The target is the glycine cleavage system transcriptional repressor from Halieaceae.

Target sequence: MQKAIVVSFIAEDRPGIVERLAAVVAEHGGNWEDARLSQLGGKFAGLALVNLPIAAEAALRDAIAGLAEEAIDCTVTDAGEMPAQQGELLTLALVGPDRPGIIHEVTRALRGAGLNLSRLESTVKSAPMSAEPLFHATLEARAPAATDRTTLEQELDRIAEAMGLEIDLLQRD

Starting nanobody, numbered sequentially along the chain: DVQLVESGGGLVQPGGSLRLSCAASESSFSLDEMAWYRQGPGEQRELVAVIFHGDEKLYADSVKGRFTISRDNAKNMVYLLMSNLRPEDTAVYYCNRWYEYPWGQGTQVTVSS

Here is the predicted structure of the unmutated complex.
């Protein structure tokens, strides 16, 4: 009898982190499925979906907890039900002077319009001419069929003007 | 002293195709986040397409499925392949970094029967 767990982890970035976690999973009969992993801020971190026999769960959880002795901090939770993938996938692209609150204001507008955020990537880069810090972000969200696109676009335009940003609703090819 | 020079515009019939080119004047100029914008008569400049560092590409709704942005780092070039052109695509097209860079003269695209 099988179940799924989500393993989240973080460690100082170094060779072999994924190999160690994958080895522990394999040694306990687990199957490493979907994963989202990234280097960020001198760390390596992410989420992995693991399918395993229920009988092996306790031993796997213990082995994963033991990775703390190798400075790999892990958390294990039961896998949840995935929400229905309904509605149009929208992509926001934004760029502008780096300042506090950009993600908060934008995600508040998305939530107010009923969008479910599924992916966010952001970075701060130096502007090519002025060397000032620029905030870049791409956000993906599912928009229900009833979404009032006009009201959402007006709210995003208001945020863009107030914060000096360029915010565009775009489509992935 | 880096300049972005747009070319490849012209007069084309509806349904036709054009390929726009954007040349950066310096080989040291990074093409990591480049965009095409356009400005129609009496309108504000709008973002048409963006290409990112990892070659991810995003498009405005009005051009999705018809336009393709691409980049050739070896030639220091960015392109916009436009197909199935419509009269509403008539505009001056500009390439730029995705945010705040001096605008070039652009290249005129006119779609007319």
């Amino acid at each position: 009898m099988q179940k799924a767990i989500v393993v989240s982890f973080i460690a100082e970035d170094r060779p072999g982190i994924v190999e160690r976690l994958a080895a522990v999973v394999a040694e306990h009969g687990g199957n490493w499925e979907d994963a989202r992993l990234s280097q960020l801020g001198g760390k390596f971190a992410g989420l992995a979906l693991v399918n395993l026999p229920i009988a092996a769960e306790a031993a796997l959880r213990d082995a994963i907890a033991g990775l703390a002795e190798e400075a790999i901090d892990c958390t294990v939770t039961d896998a949840g039900e995935m929400p229905a993938q309904q509605g149009e996938l929208l992509t926001l692209a934004l760029v502008g002077p780096d300042r506090p609150g950009i993600i908060h204001e934008v995600t508040r507008a998305l939530r107010g319009a009923g969008l479910n955020l599924s992916r966010l990537e952001s970075t701060v880069k130096s502007a090519p001419m002025s060397a000032e810090p620029l905030f870049h972000a791409t956000l993906e969200a599912r928009a229900p069929a009833a979404t009032d696109r006009t009201t959402l676009e007006q709210e995003l335009d208001r945020i863009a003007e107030a914060m000096g940003l360029e915010i565009d609703l775009l489509q992935r090819d | 002293d880096v300049q972005l020079v747009e070319s490849g515009g012209g007069l084309v019939q509806p349904g036709g195709s054009l390929r726009l080119s954007c040349a950066a004047s310096e080989s040291s100029f990074s093409l990591d986040e480049m965009a095409w914008y356009r400005q129609g008569p009496g309108e504000q400049r709008e973002l048409v397409a963006v290409i990112f560092h990892g070659d991810e590409k995003l498009y405005a709704d009005s051009v999705k499925g018809r336009f393709t942005i691409s980049r050739d780092n070896a030639k220091n070039m960015v392109y916009l392949l436009m197909s199935n052109l419509r009269p509403e695509d008539t505009a001056v097209y500009y390439c730029n970094r995705w945010y705040e860079y001096p605008w070039g003269q652009g290249t005129q695209v006119t779609v007319s029967s």

All structures here are predicted, and every change in binding is computed from them rather than measured.

## Candidate 1

F52I/Y59E, both in CDR2, is expected to reduce affinity, so the starting design remains the parent, the best design so far. Position 52 still grazes target T138, and E59 keeps the backbone hydrogen bond to target Q171. Placing an acid against target D173 may be the cost, though neither swap is tested alone.

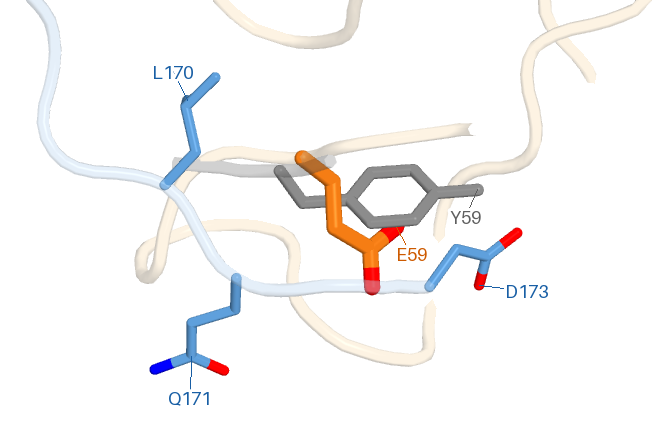
Y59E, with the old side chain in gray, the new one in orange and target L170, Q171 and D173 in blue. The close-ups each come from a single predicted structure, whose polar contacts are dashed; the discussion ignores those that don't recur across predictions.

## Candidate 2

L58Y/Y101N is expected to reduce affinity sharply. The parent's L58 rests against target T91, L170 and R172, while its Y101, in CDR3, has no stable partner. The candidate cannot be placed reliably on the target, which leaves the cause open.

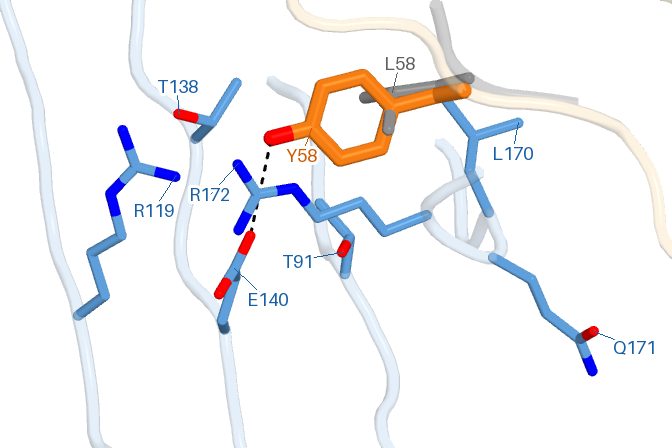
L58Y among target T91, T138, L170 and R172.

## Candidate 3

A large reduction in affinity is expected from V50Y/W98Y. Binder W98 lies across target A93, L94, V95 and H136, and binder V50 only brushes target L170. Tyrosine might cover less surface at 98 or crowd position 50, but no dependable binding geometry emerges to show either.

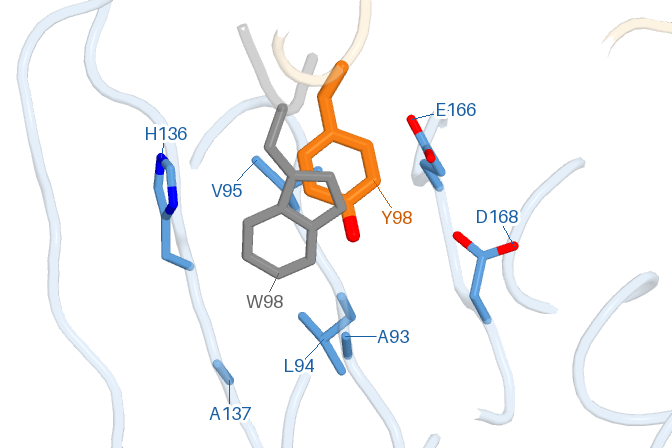
W98Y overlaid on the parent's pose, near target A93, L94, V95 and H136.

## Candidate 4

The CDR3 swaps Y99M/Y101D are expected to reduce affinity greatly. They remove two aromatic rings, including the one at 99 that meets target V95, G96, P97, L134 and E166. Lost packing is a possible cause, although the modelled complex is too uncertain to read.

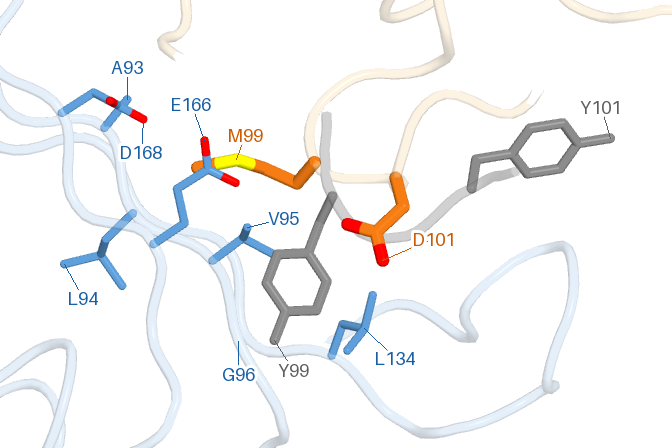
Y99M/Y101D with target V95, G96, L134 and E166.

## Candidate 5

With F52H/Y59H, expected affinity falls. In the parent, F52 lightly touches target T138, and Y59 lies against target D173 while pairing its backbone with target Q171. How the smaller, more polar histidines sit is unresolved.

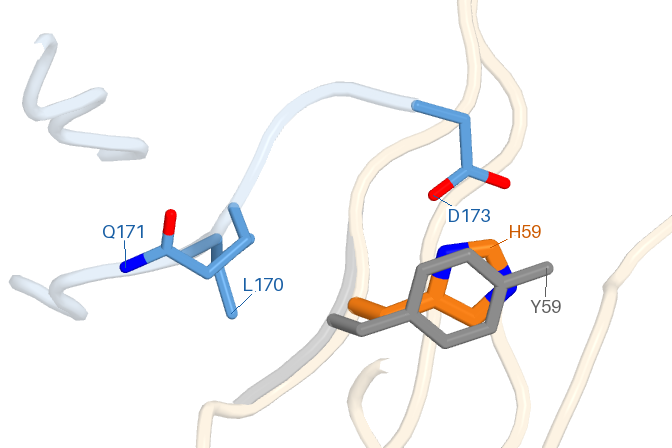
Y59H beside target L170, Q171 and D173.

## Candidate 6

Y99G/E100Y is expected to enhance affinity and becomes the parent. Glycine gives up most of the packing at 99. However, where binder E100 had no steady contact, Y100 packs against target A127, P128 and L134 and hydrogen-bonds to the backbone of target S126. Binder W98 gains a backbone hydrogen bond to target H136, and binder K57 reaches target D173. Glycine's flexibility may let CDR3 present its ring from a better position.

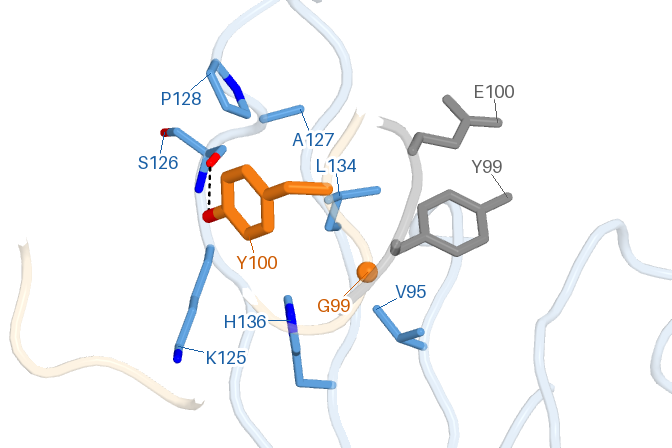
Y99G/E100Y near target V95, S126, A127, P128 and L134.

## Candidate 7

G99L/P102V is expected to reduce affinity substantially. The parent's G99 skims target V95, L134 and E166, and its P102 skims target M129. No trustworthy pose results. Since glycine and proline both shape a backbone, replacing them may disturb the CDR3 loop.

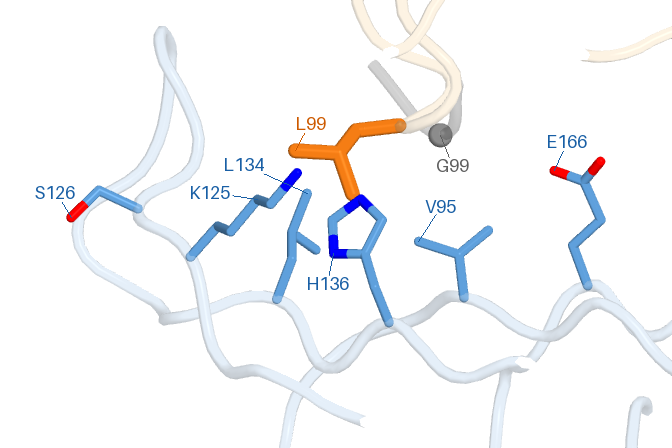
G99L superimposed on the parent's pose, with target V95, L134 and E166.

## Candidate 8

For W98I/Y100T, expected affinity drops steeply. Binder W98 covers target A93 through V95, H136 and T138, while binder Y100 engages the target around P128. Small, branched side chains probably cannot replace that much surface, though their placement is uncertain.

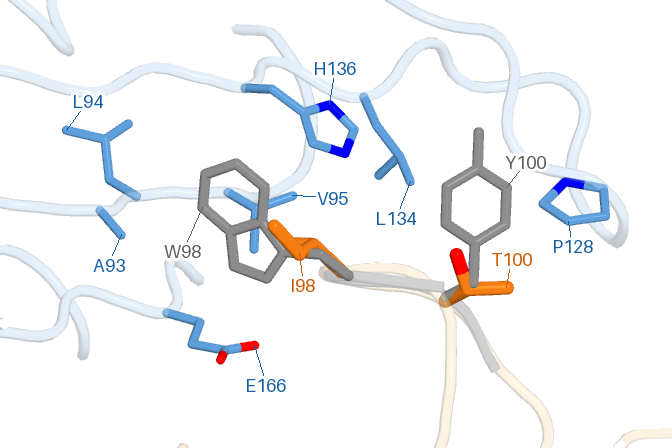
W98I/Y100T on the parent's pose, with target A93, V95, P128 and H136.

## Candidate 9

L58I/Y59V is expected to reduce affinity. I58 keeps target T91 and L170 but trades R172 for Q171, and V59 preserves the backbone pairing. Binder K57 and K64 both leave target D173, while K64 gains a hydrogen bond to the backbone of target R172. The two beta-branched residues may fit the target's end less well.

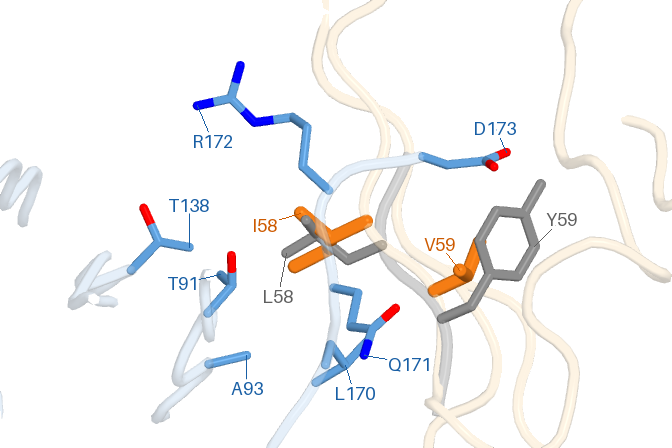
L58I/Y59V facing target T91 and L170 through D173.

## Candidate 10

F52L/G54N is expected to enhance affinity, and both CDR2 swaps carry forward. L52 packs against target T138 as phenylalanine did, and N54 adds a glancing contact with target R119. Meanwhile, binder E56 and K57 lose packing against target R172 and D173, respectively, and binder W98 loses its backbone hydrogen bond. These contacts do not readily explain the gain.

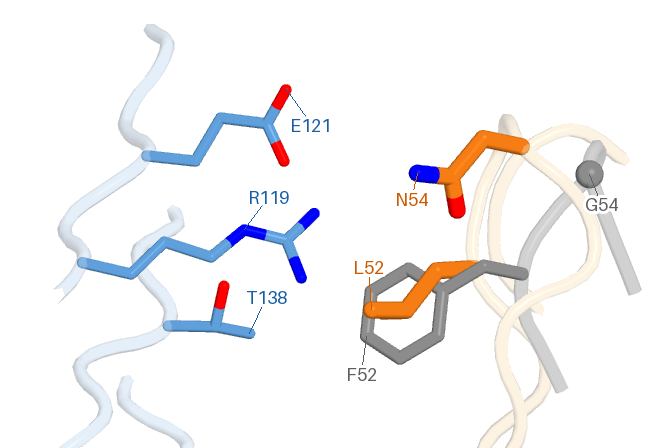
F52L/G54N beside target R119, E121 and T138.

## Candidate 11

Affinity is expected to be much reduced by E56P/L58I. The parent's E56 forms salt bridges with target R119 and R172, and its L58 also touches R172. Proline removes the charge and constrains the backbone, a plausible penalty, but the candidate has no reliable pose to confirm it.

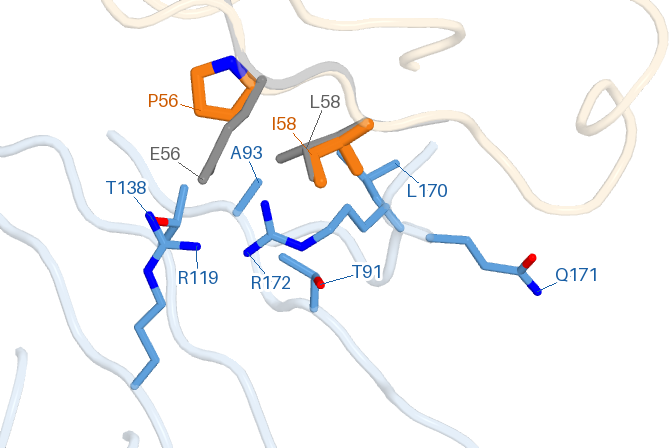
E56P/L58I laid over the parent's pose, with target T91, R119, L170 and R172.

## Candidate 12

E33I/W98H is expected to reduce affinity severely. In CDR1, E33 makes a salt bridge with target K125 and a hydrogen bond to target H136, neither possible for an isoleucine side chain. Histidine also offers the target's A93 to V95 strand less surface than tryptophan. Either loss could matter, and the new arrangement is unresolved.

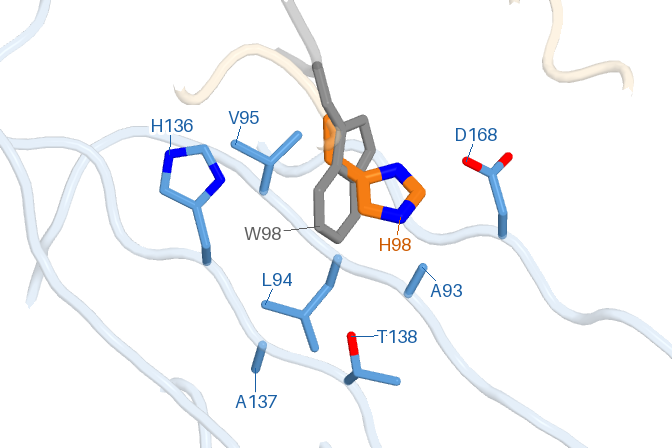
W98H near target A93, L94, V95 and H136.

## Candidate 13

Y59H/R97L is expected to leave affinity about the same, and the parent stays. H59 keeps the backbone pairing and hydrogen-bonds to target D173, while L97 sits more firmly against target P128. Binder D61 loses its salt bridge with target R149, and binder Y100 its hydrogen bond to target S126. Gains and losses may cancel.

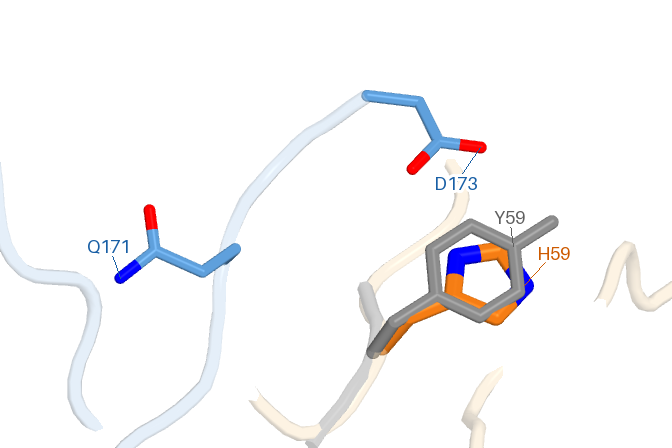
Y59H with target Q171 and D173.

## Candidate 14

Reduced affinity is expected for L58Y/Y59F. Y58 retains leucine's partners and adds target T138, and F59 keeps tyrosine's contacts. However, binder E56 now sits near the like-charged target E121, and binder K64 leaves target D173. Those changes may outweigh the extra packing and a restored backbone hydrogen bond at binder W98.

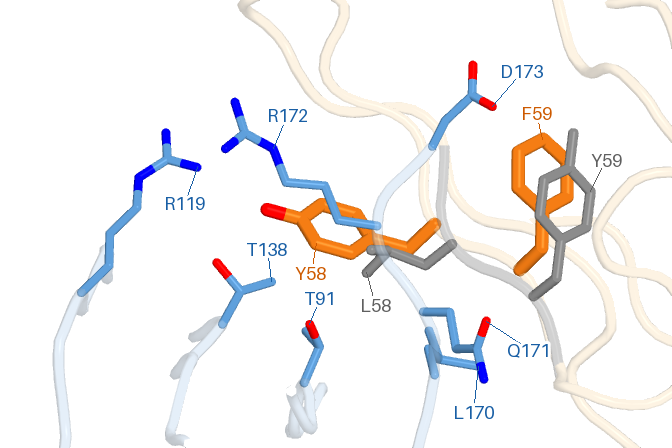
L58Y/Y59F among target T91, T138, L170, R172 and D173.

## Candidate 15

L58V/R97L is expected to reduce affinity by a wide margin. V58 still meets target T91, L170 and R172 and adds Q171, but L97 finds no lasting contact, and binder Y100 loses its bond to target S126. Because R97L was tolerated alongside Y59H, the shorter valine or the combination is suspect. The contacts hardly account for so large a drop.

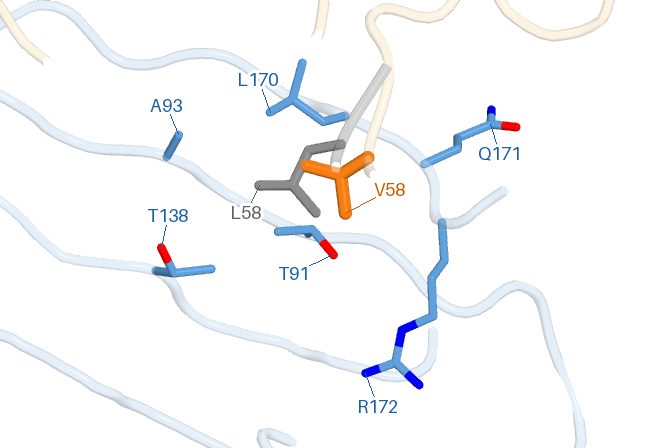
L58V against target T91, L170, Q171 and R172.

## Candidate 16

The pair E56M/Y100I is expected to reduce affinity. M56 touches target R172 but cannot form glutamate's salt bridges. I100 holds only target P128, giving up A127, L134 and the hydrogen bond to S126. Hydrophobic contact alone seems a poor substitute for what the parent offers here.

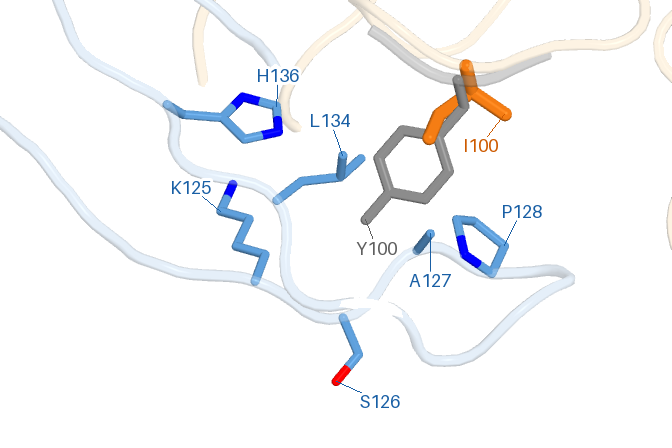
Y100I beside target S126, A127, P128 and L134.

## Candidate 17

W98R/G99N is expected to enhance affinity and becomes the parent. R98 leaves tryptophan's patch to lie along target L165 and E166 and hydrogen-bond to the backbone of target G164. N99 hydrogen-bonds to target E132 and packs against target L134.

Neighbours also change partners: binder R97 gains target V95 and a salt bridge with target E166, and binder Y101 reaches target P128. This more polar arrangement apparently outweighs losses that include binder E33's salt bridge to target K125 and binder Y100's bond to target S126.

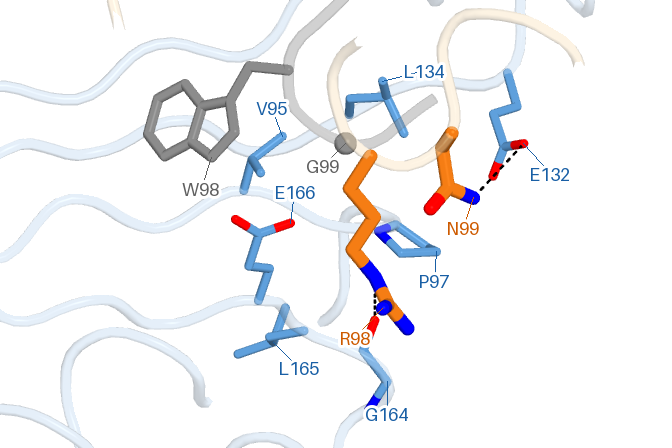
W98R/G99N, with the earlier binder overlaid on the candidate's pose, near target E132, L134, G164 and E166.

## Candidate 18

S30D/Y101V is expected to reduce affinity strongly. In the parent, S30 of CDR1 touches target P128, and Y101 covers target P128 and M129. Neither replacement holds a contact. Binder R97 also loses target V95 and E166, and binder R98 shifts its hydrogen bond from target G164 to A93. Releasing the target's loop may unsettle CDR3 more widely.

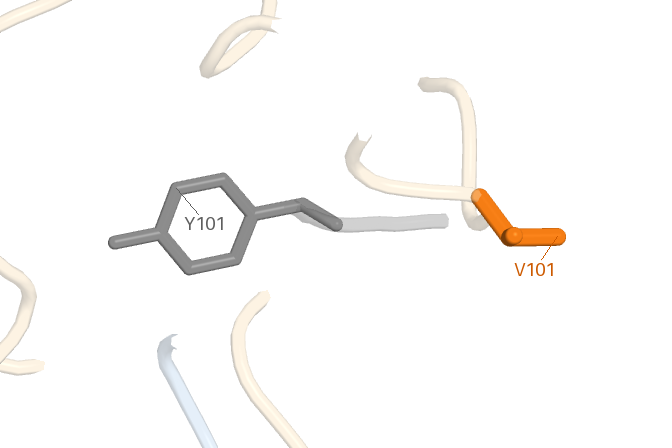
Y101V, with the earlier binder overlaid on the candidate's pose and no target residue near enough to draw.

## The best design

Candidate 17 is best overall, with predicted affinity far above that of the start. Its net swaps are F52L/G54N/W98R/Y99N/E100Y, and its interface is modelled with confidence.

Final sequence: DVQLVESGGGLVQPGGSLRLSCAASESSFSLDEMAWYRQGPGEQRELVAVILHNDEKLYADSVKGRFTISRDNAKNMVYLLMSNLRPEDTAVYYCNRRNYYPWGQGTQVTVSS

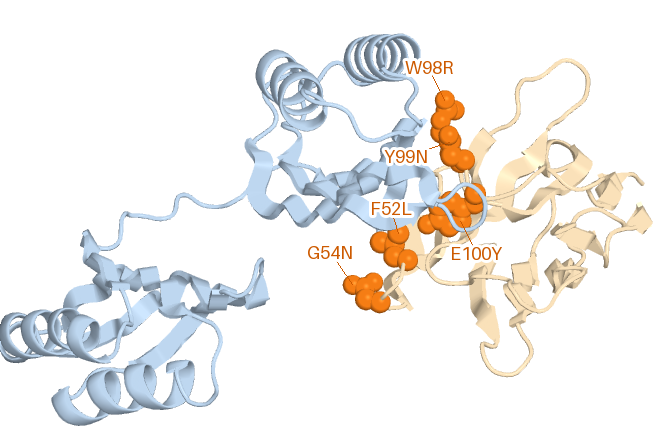
The whole final complex, with the target in pale blue, the binder in pale orange and side chains that differ from the start as orange spheres.

## What the target wants

The predictions favor a binder that pairs its backbone with the target's end, through binder K57 and Y59. Leucine appears to suit binder position 58, against target T91, L170 and R172: every candidate replacing it fares worse, though always with a second swap. Acids at binder 32, 56 and 61 meet target K125, R172 and R149, respectively. In the framework, Y37 hydrogen-bonds to target E166 and L47 covers target D168 and L170. Binder L52 and N54 are favored together, for unclear reasons.

In CDR3, the favored arrangement puts arginines at 97 and 98 around target E166, a hydrogen-bonding asparagine at 99 by target E132, and tyrosines at 100 and 101 over target P128, M129, L134 and H136.

The predictions argue against removing the acid at binder 56 or putting smaller, nonaromatic residues in place of binder Y100 and Y101. Candidates with tyrosine, isoleucine or histidine at 98, or methionine or leucine at 99, also fare poorly. Because all swaps come in pairs, these preferences are best read as applying to combinations.